A phenylalanine on a surface helix was the landmark of this site on 9562_t:CDS:1, a protein from Paraglomus, of which the sequence here may be one domain. The binder was a 63-residue miniprotein with two helices. All structures were predicted and all binding outcomes inferred from them, with nothing measured.

Target: MEKWSSREDKALVKLYSVCGFQWITISHMLGTKSAYQCAQRWRNALQPGINTNSFTLFEREAVKELYCIHGARWSRISSCLPGRTPEMVKAVWEQMQAEERIRVQMSIQKLLN

Starting binder: SALAELKEQKERLQKDFPQFLASVKKQGDEEVVKVFKRVFARLMDQLEERMNAASDDDDDDDD

A model of the two together, with the target as the first chain:
Amino acid sequence: MEKWSSREDKALVKLYSVCGFQWITISHMLGTKSAYQCAQRWRNALQPGINTNSFTLFEREAVKELYCIHGARWSRISSCLPGRTPEMVKAVWEQMQAEERIRVQMSIQKLLN
Amino acid sequence: SALAELKEQKERLQKDFPQFLASVKKQGDEEVVKVFKRVFARLMDQLEERMNAASDDDDDDDD
């Protein structure tokens, strides 16, 4: 189960400060989560500097342009956007693709009506 | 109100852009620097055009 208590979060942050990216060691010391779960919690929620606000207009356009250059290299794209993880960039790109499909479908429907 | 919203969007873009640009300049990736400048310029032009269309020349009074 991936629910994380405040105590587990604080422990993970403290263990990271001592161990760094030693996720197997960290998970053993934490005792309640796997190494994969620890790495994912850190990556998506706890590392300093993560910006959890919605992507701005600039960021959304930048992701589109950077995708044209780099393709699905999410780590490379995210390195250009302060506070955004590769997972966040992939998610917003997929959201924008879904929005575009809806927009095209609505345009086609208008032509058929 | 529509003009006020557009002015706020423009001010936000102008405030945030230097931080984005500084980040990619530290990496030395000139291609991304060009991309960010192009995106900024395009968005600024779009916002300014919309502001001009929404701005009715408020100085245009009937005396």

That phenylalanine, the target's F58, was surrounded by the binder's L13, F17 and F20 from the first helix and F36, V39 and L43 from the second. The site continued along the target's helix from E61 to H70 and across to S79 through P82. Each mutant was built on and compared with the reference, meaning the best design so far, beginning with the starting binder. Swapped positions always belong to the binder.

## Mutant 1: position 31

The first swap was E to R at position 31, where the glutamate rested against the target's I69. Predicted affinity stayed about level, and the reference stood. Arginine leaned on I69 too, probably because either side chain can offer its carbon stem regardless of charge.

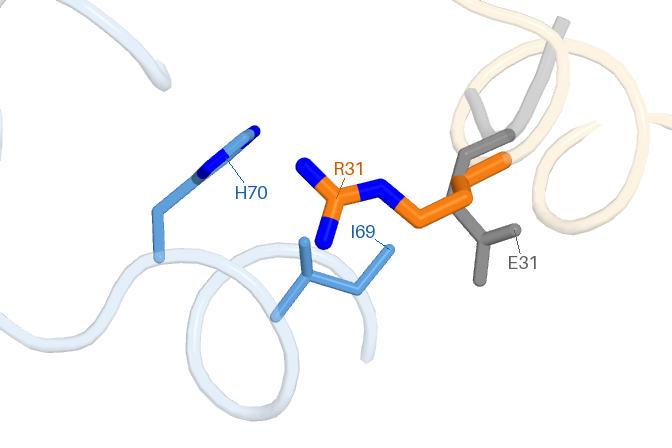
E to R at position 31 beside the target's I69 and H70, with the old side chain gray, the new one orange and target residues blue. The close-ups each come from a single predicted structure, whose polar contacts are dashed; the text follows the consensus of the predictions, so the two can differ.

## Mutant 2: positions 36 and 39

F to Y at position 36 came with V to L at position 39. F36 had touched the target's F58, A62, L66 and C80, and V39 its F58, E61 and E65. Computed binding went up, and this became the reference.

Y36 kept the ring's contacts and added a hydrogen bond to the backbone of target C80, while L39 reached target A62 as well. Elsewhere, binder F40 met target F58, and the salt bridge from binder D29 to target R76 was lost. A new polar anchor and fuller packing could both have helped, but neither swap was tested alone.

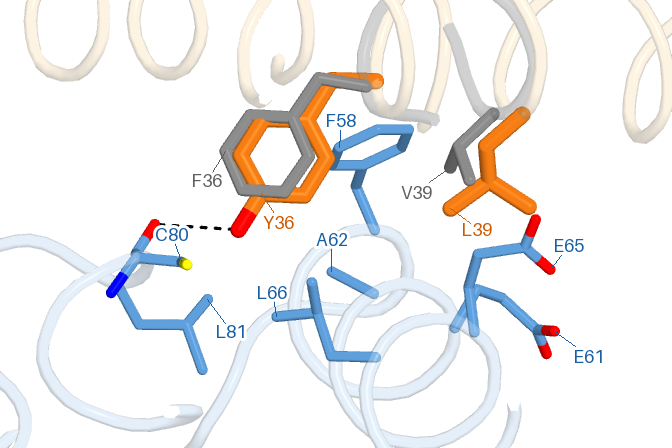
F to Y at position 36 and V to L at position 39, among target residues including F58, A62 and C80.

## Mutant 3: position 16

D to K at position 16 replaced an aspartate lying against the target's T56. The calculation strongly disfavored it, and it was dropped. Lysine found no lasting partner, and binder L13, F20 and V24 lost contacts with target L57, L81 and P82 respectively, although binder Q27 gained hydrogen bonds. The longer, oppositely charged side chain may have shifted how the first helix sat.

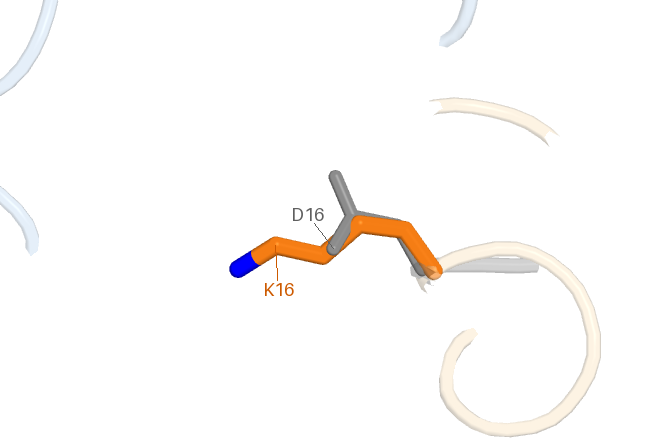
D to K at position 16, with the old binder laid onto the new pose and no target residue near enough to draw.

## Mutant 4: position 23

Serine, in contact with the target's P82, gave way in S to H at position 23. Predicted affinity rose, making this the reference, with Y36 and L39 carried along.

Histidine kept P82, added target C80 and hydrogen-bonded to the backbone of target S79. Binder Q27 regained its own bond to that backbone, while a few nonpolar contacts were traded elsewhere. The ring likely spanned a gap too wide for serine, supplying both surface and a polar group.

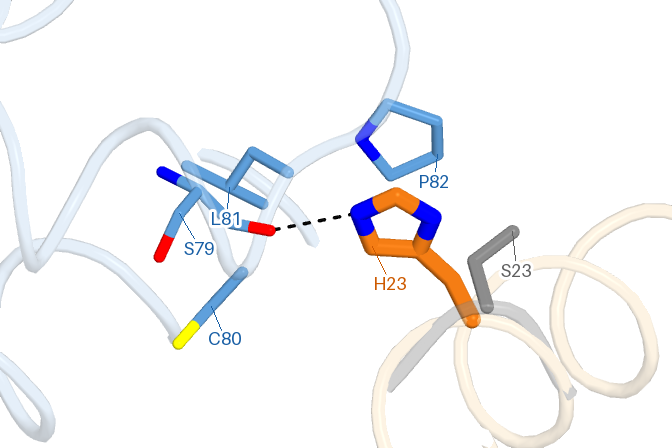
S to H at position 23 near the target's S79, C80, L81 and P82, with the old binder laid onto the new pose.

## Mutant 5: positions 2 and 47

A to R at position 2 was paired with L to T at position 47. A2 had no regular contact with the target, and L47 only grazed its L57. The pair was predicted to be harmless but brought no gain, so it was not kept. Neither new residue engaged the target, though binder Q9 settled against L57. Both positions seemed peripheral.

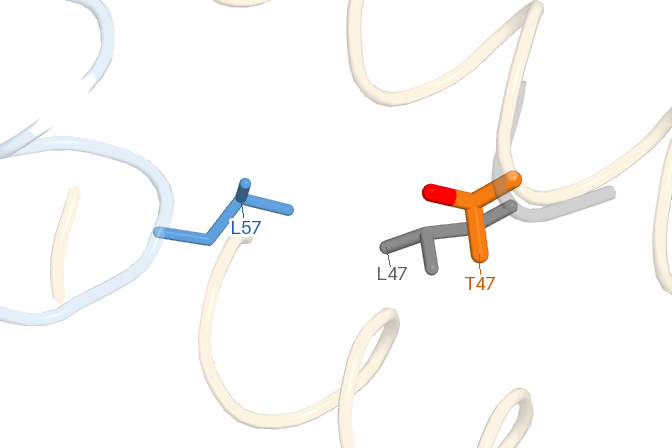
L to T at position 47, with the target's L57.

## Mutant 6: positions 35 and 60

This mutant combined V to M at position 35 and D to S at position 60. V35 lay against the target's E65 and I69, while D60, in the acidic tail, had no partner there. Computed binding hardly moved, and the reference remained. M35 kept E65 and exchanged I69 for target L66, which binder Y36 let go, suggesting that packing was merely redistributed. S60 stayed unengaged.

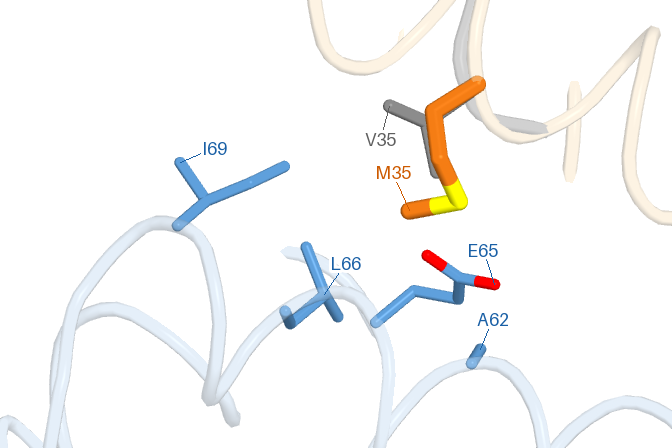
V to M at position 35, with the target's A62, E65, L66 and I69.

## Mutant 7: position 35

V to M at position 35 was then tried alone, again replacing the valine beside the target's E65 and I69. The calculation had no clear preference, so valine stayed. Methionine touched both residues plus target L66, and binder Y36 again lost L66. Taking over a neighbor's contact apparently added little.

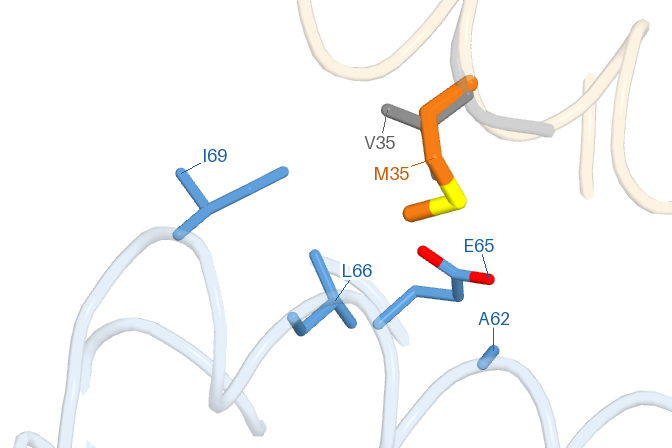
The single swap of V to M at position 35, near the target's A62, E65, L66 and I69.

## Mutant 8: positions 26 and 39

K to F at position 26 accompanied L to N at position 39. K26 was not part of the interface, whereas L39 nestled against the target's F58, E61 and A62. Predicted affinity fell, and both swaps were discarded. F26 found no partner, and N39 only brushed leucine's former neighbors and target E65. A shorter-reaching, polar side chain in this greasy spot was the likelier cause, though the swaps were not separated.

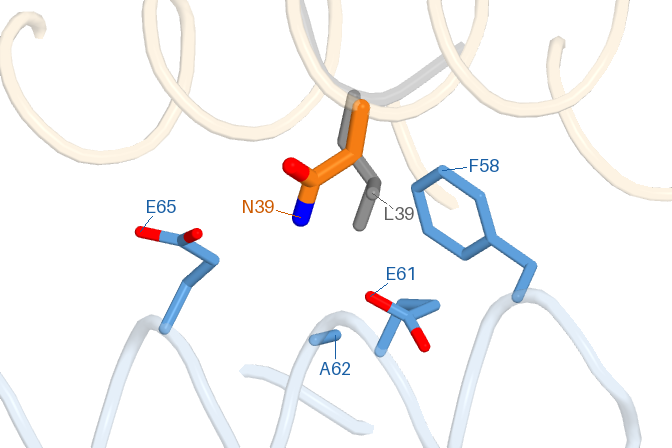
L to N at position 39, with the target's F58, E61, A62 and E65.

## Mutant 9: positions 26 and 39

The same positions received K to Y at position 26 and L to Y at position 39, replacing the unengaged lysine and the leucine against target F58, E61 and A62. This was predicted to be very harmful and was not kept. The binder could no longer be placed reliably, leaving no contacts to interpret. Tyrosine may have been too bulky at 39, but an aromatic residue at 26 could also have contributed to both this result and the previous one.

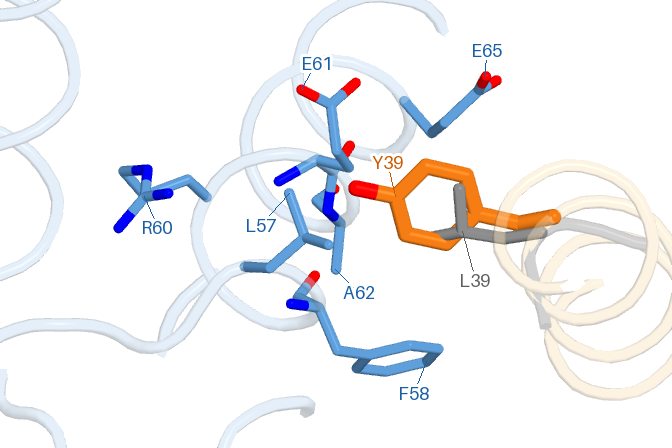
L to Y at position 39, with the mutant laid onto the earlier design's pose near target residues including F58, E61 and A62.

## Mutant 10: position 13

L to P at position 13 changed a first-helix leucine that pressed on the target's F58. Computed binding dropped sharply, and leucine was retained. Proline scarcely reached F58, and binder L43 lost target E61. Lacking a backbone amide hydrogen, proline probably disturbed the helix as well as removing nonpolar surface.

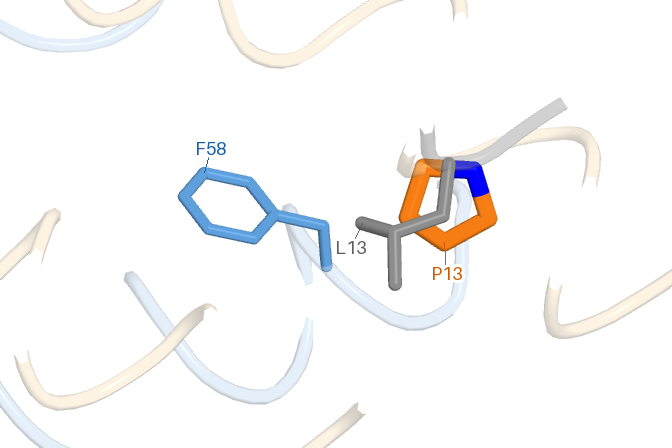
L to P at position 13, beside the target's F58.

## Mutant 11: positions 35 and 43

V to I at position 35 was made together with L to F at position 43. V35 had contacted the target's E65 and I69, and L43 its F58 and E61. The pair was heavily disfavored by the calculation and set aside.

I35 kept valine's partners, and F43 added target L57 to leucine's. However, binder Y36 lost target F58 and L66 while gaining packing against C80. The larger ring at 43 may have crowded F58 and displaced the helix, although isoleucine could not be cleared of a role.

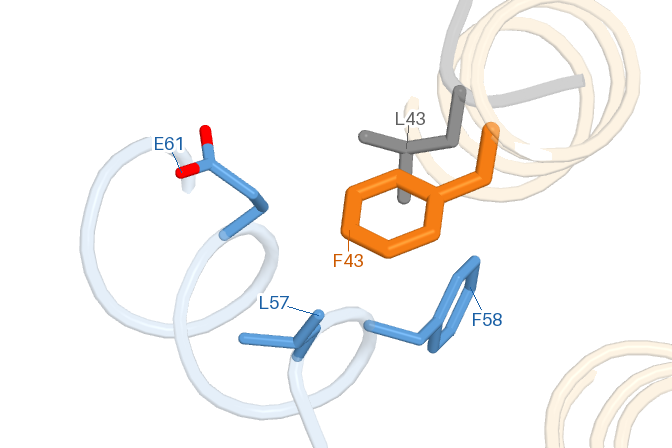
L to F at position 43, with the target's L57, F58 and E61.

## Mutant 12: position 32

In V to W at position 32, the outgoing valine sat against the target's L66 and C80. Predicted affinity declined, so the reference held. Tryptophan kept C80, reached target R76 and H70, and hydrogen-bonded to H70. It gave up L66, however, and binder V35 lost target E65. The big ring seemingly gained outlying contacts at the cost of a snug fit.

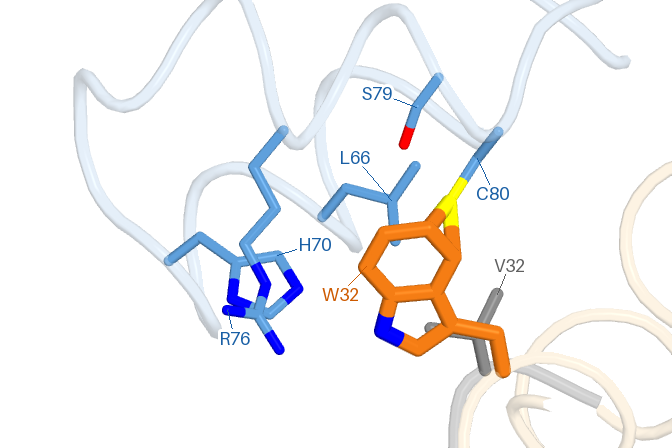
V to W at position 32, among the target's L66, H70, R76, S79 and C80.

## Mutant 13: position 31

E to R at position 31 returned in the current reference, where the glutamate no longer held a target contact. Computed binding was essentially unchanged, and glutamate stayed. Arginine reached the target's I69, but this contact at the rim appeared to be worth little.

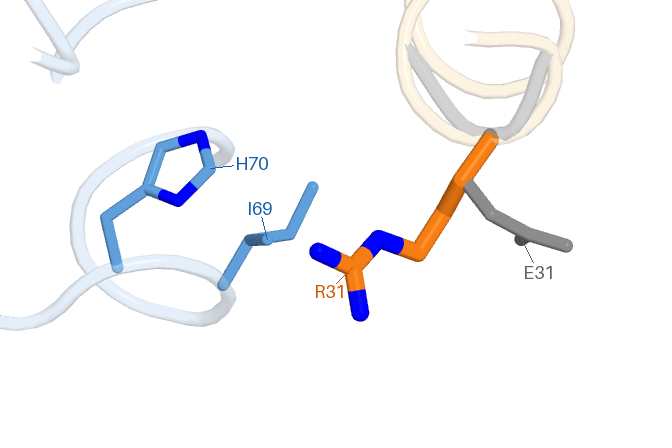
E to R at position 31, with the target's I69 and H70.

## Mutant 14: position 55

S to I at position 55 altered a serine at the end of the second helix, clear of the target. The swap was predicted to be harmless and no more, leaving the reference in place. Isoleucine also made no contact, presumably being too far away.

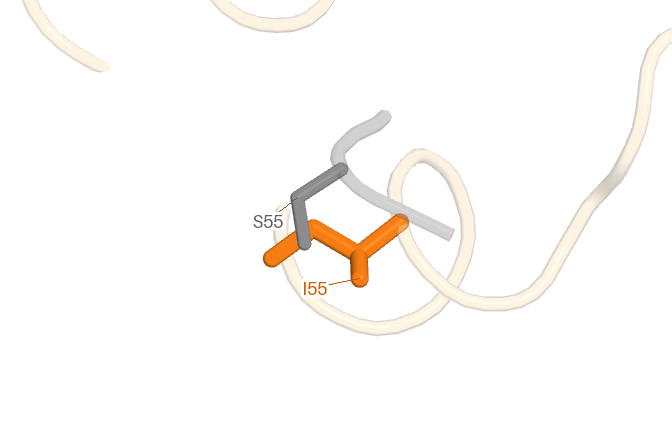
S to I at position 55, with no target residue near enough to draw.

## Mutant 15: position 28

G to Y at position 28 fell in the loop between the helices, where glycine had no persistent target contact. Predicted affinity plunged, and the swap was abandoned. No trustworthy bound arrangement emerged, so contacts could not explain the result. Glycine permits backbone angles that other residues resist, and the turn may have needed them.

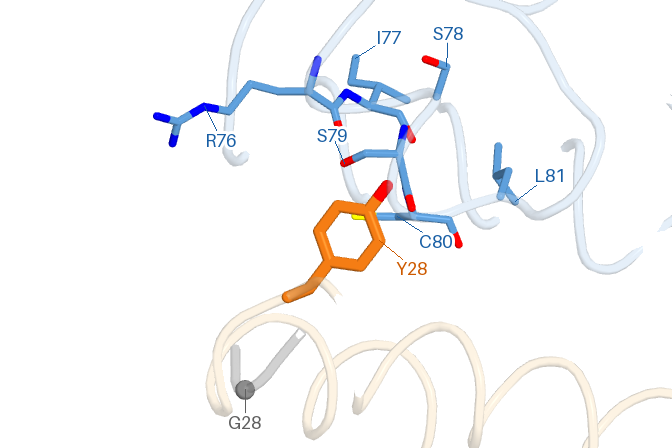
G to Y at position 28, with the mutant laid onto the earlier design's pose near the target's R76 through L81.

## Mutant 16: position 9

Q to E at position 9 changed a glutamine that just skimmed the target's L57. The calculation rated the two designs about equally, and glutamine remained. Glutamate lay more firmly against L57, but a similarly shaped side chain at the edge probably had little to add.

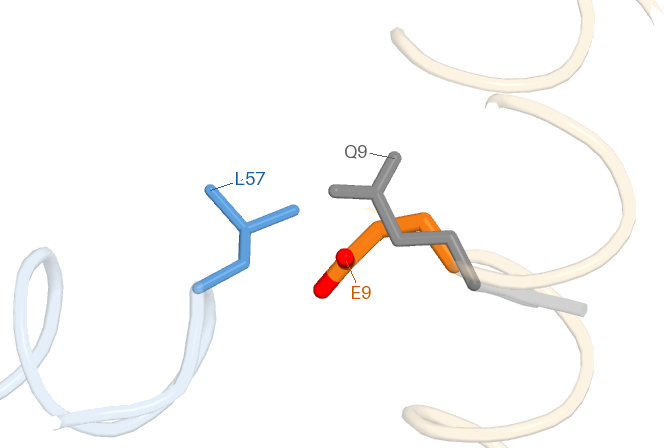
Q to E at position 9, beside the target's L57.

## The final design

The best design overall was mutant 4, carrying H23, Y36 and L39. It had a confidently modelled interface and higher predicted affinity than the starting binder.

Final binder: SALAELKEQKERLQKDFPQFLAHVKKQGDEEVVKVYKRLFARLMDQLEERMNAASDDDDDDDD

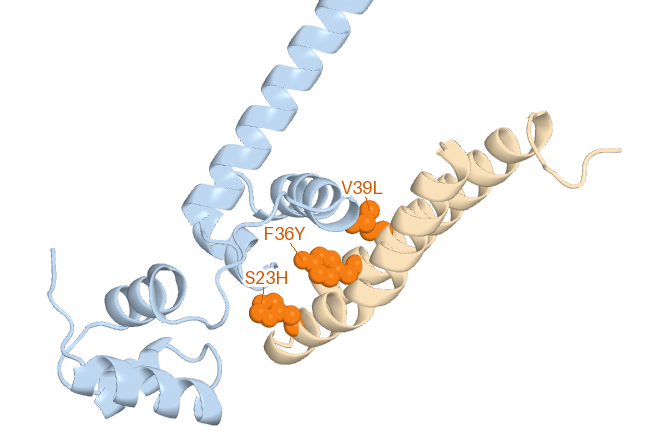
The final complex, with the target pale blue, the binder pale orange and side chains that differ from the start as orange spheres.

The predictions favored a close-fitting nonpolar collar around the target's F58, supplied by binder L13, F17, F20, Y36, L39 and L43. Leucine suited 39 and 43, while mutants with aromatic rings there, or asparagine at 39, fared worse, each alongside a second swap. Valine was preferred to tryptophan at 32, against target L66 and C80.

They also favored hydrogen bonds to the target's backbone, from binder H23 and Q27 to S79 and from Y36 to C80. Binder R42 kept a salt bridge with target E65, though it was never varied. Position 35 accepted valine or methionine, and the swaps tried at 2, 9, 31, 47, 55 and 60 made little difference. By these calculations, a binder should avoid proline at 13, lysine at 16 and tyrosine in place of the loop glycine at 28.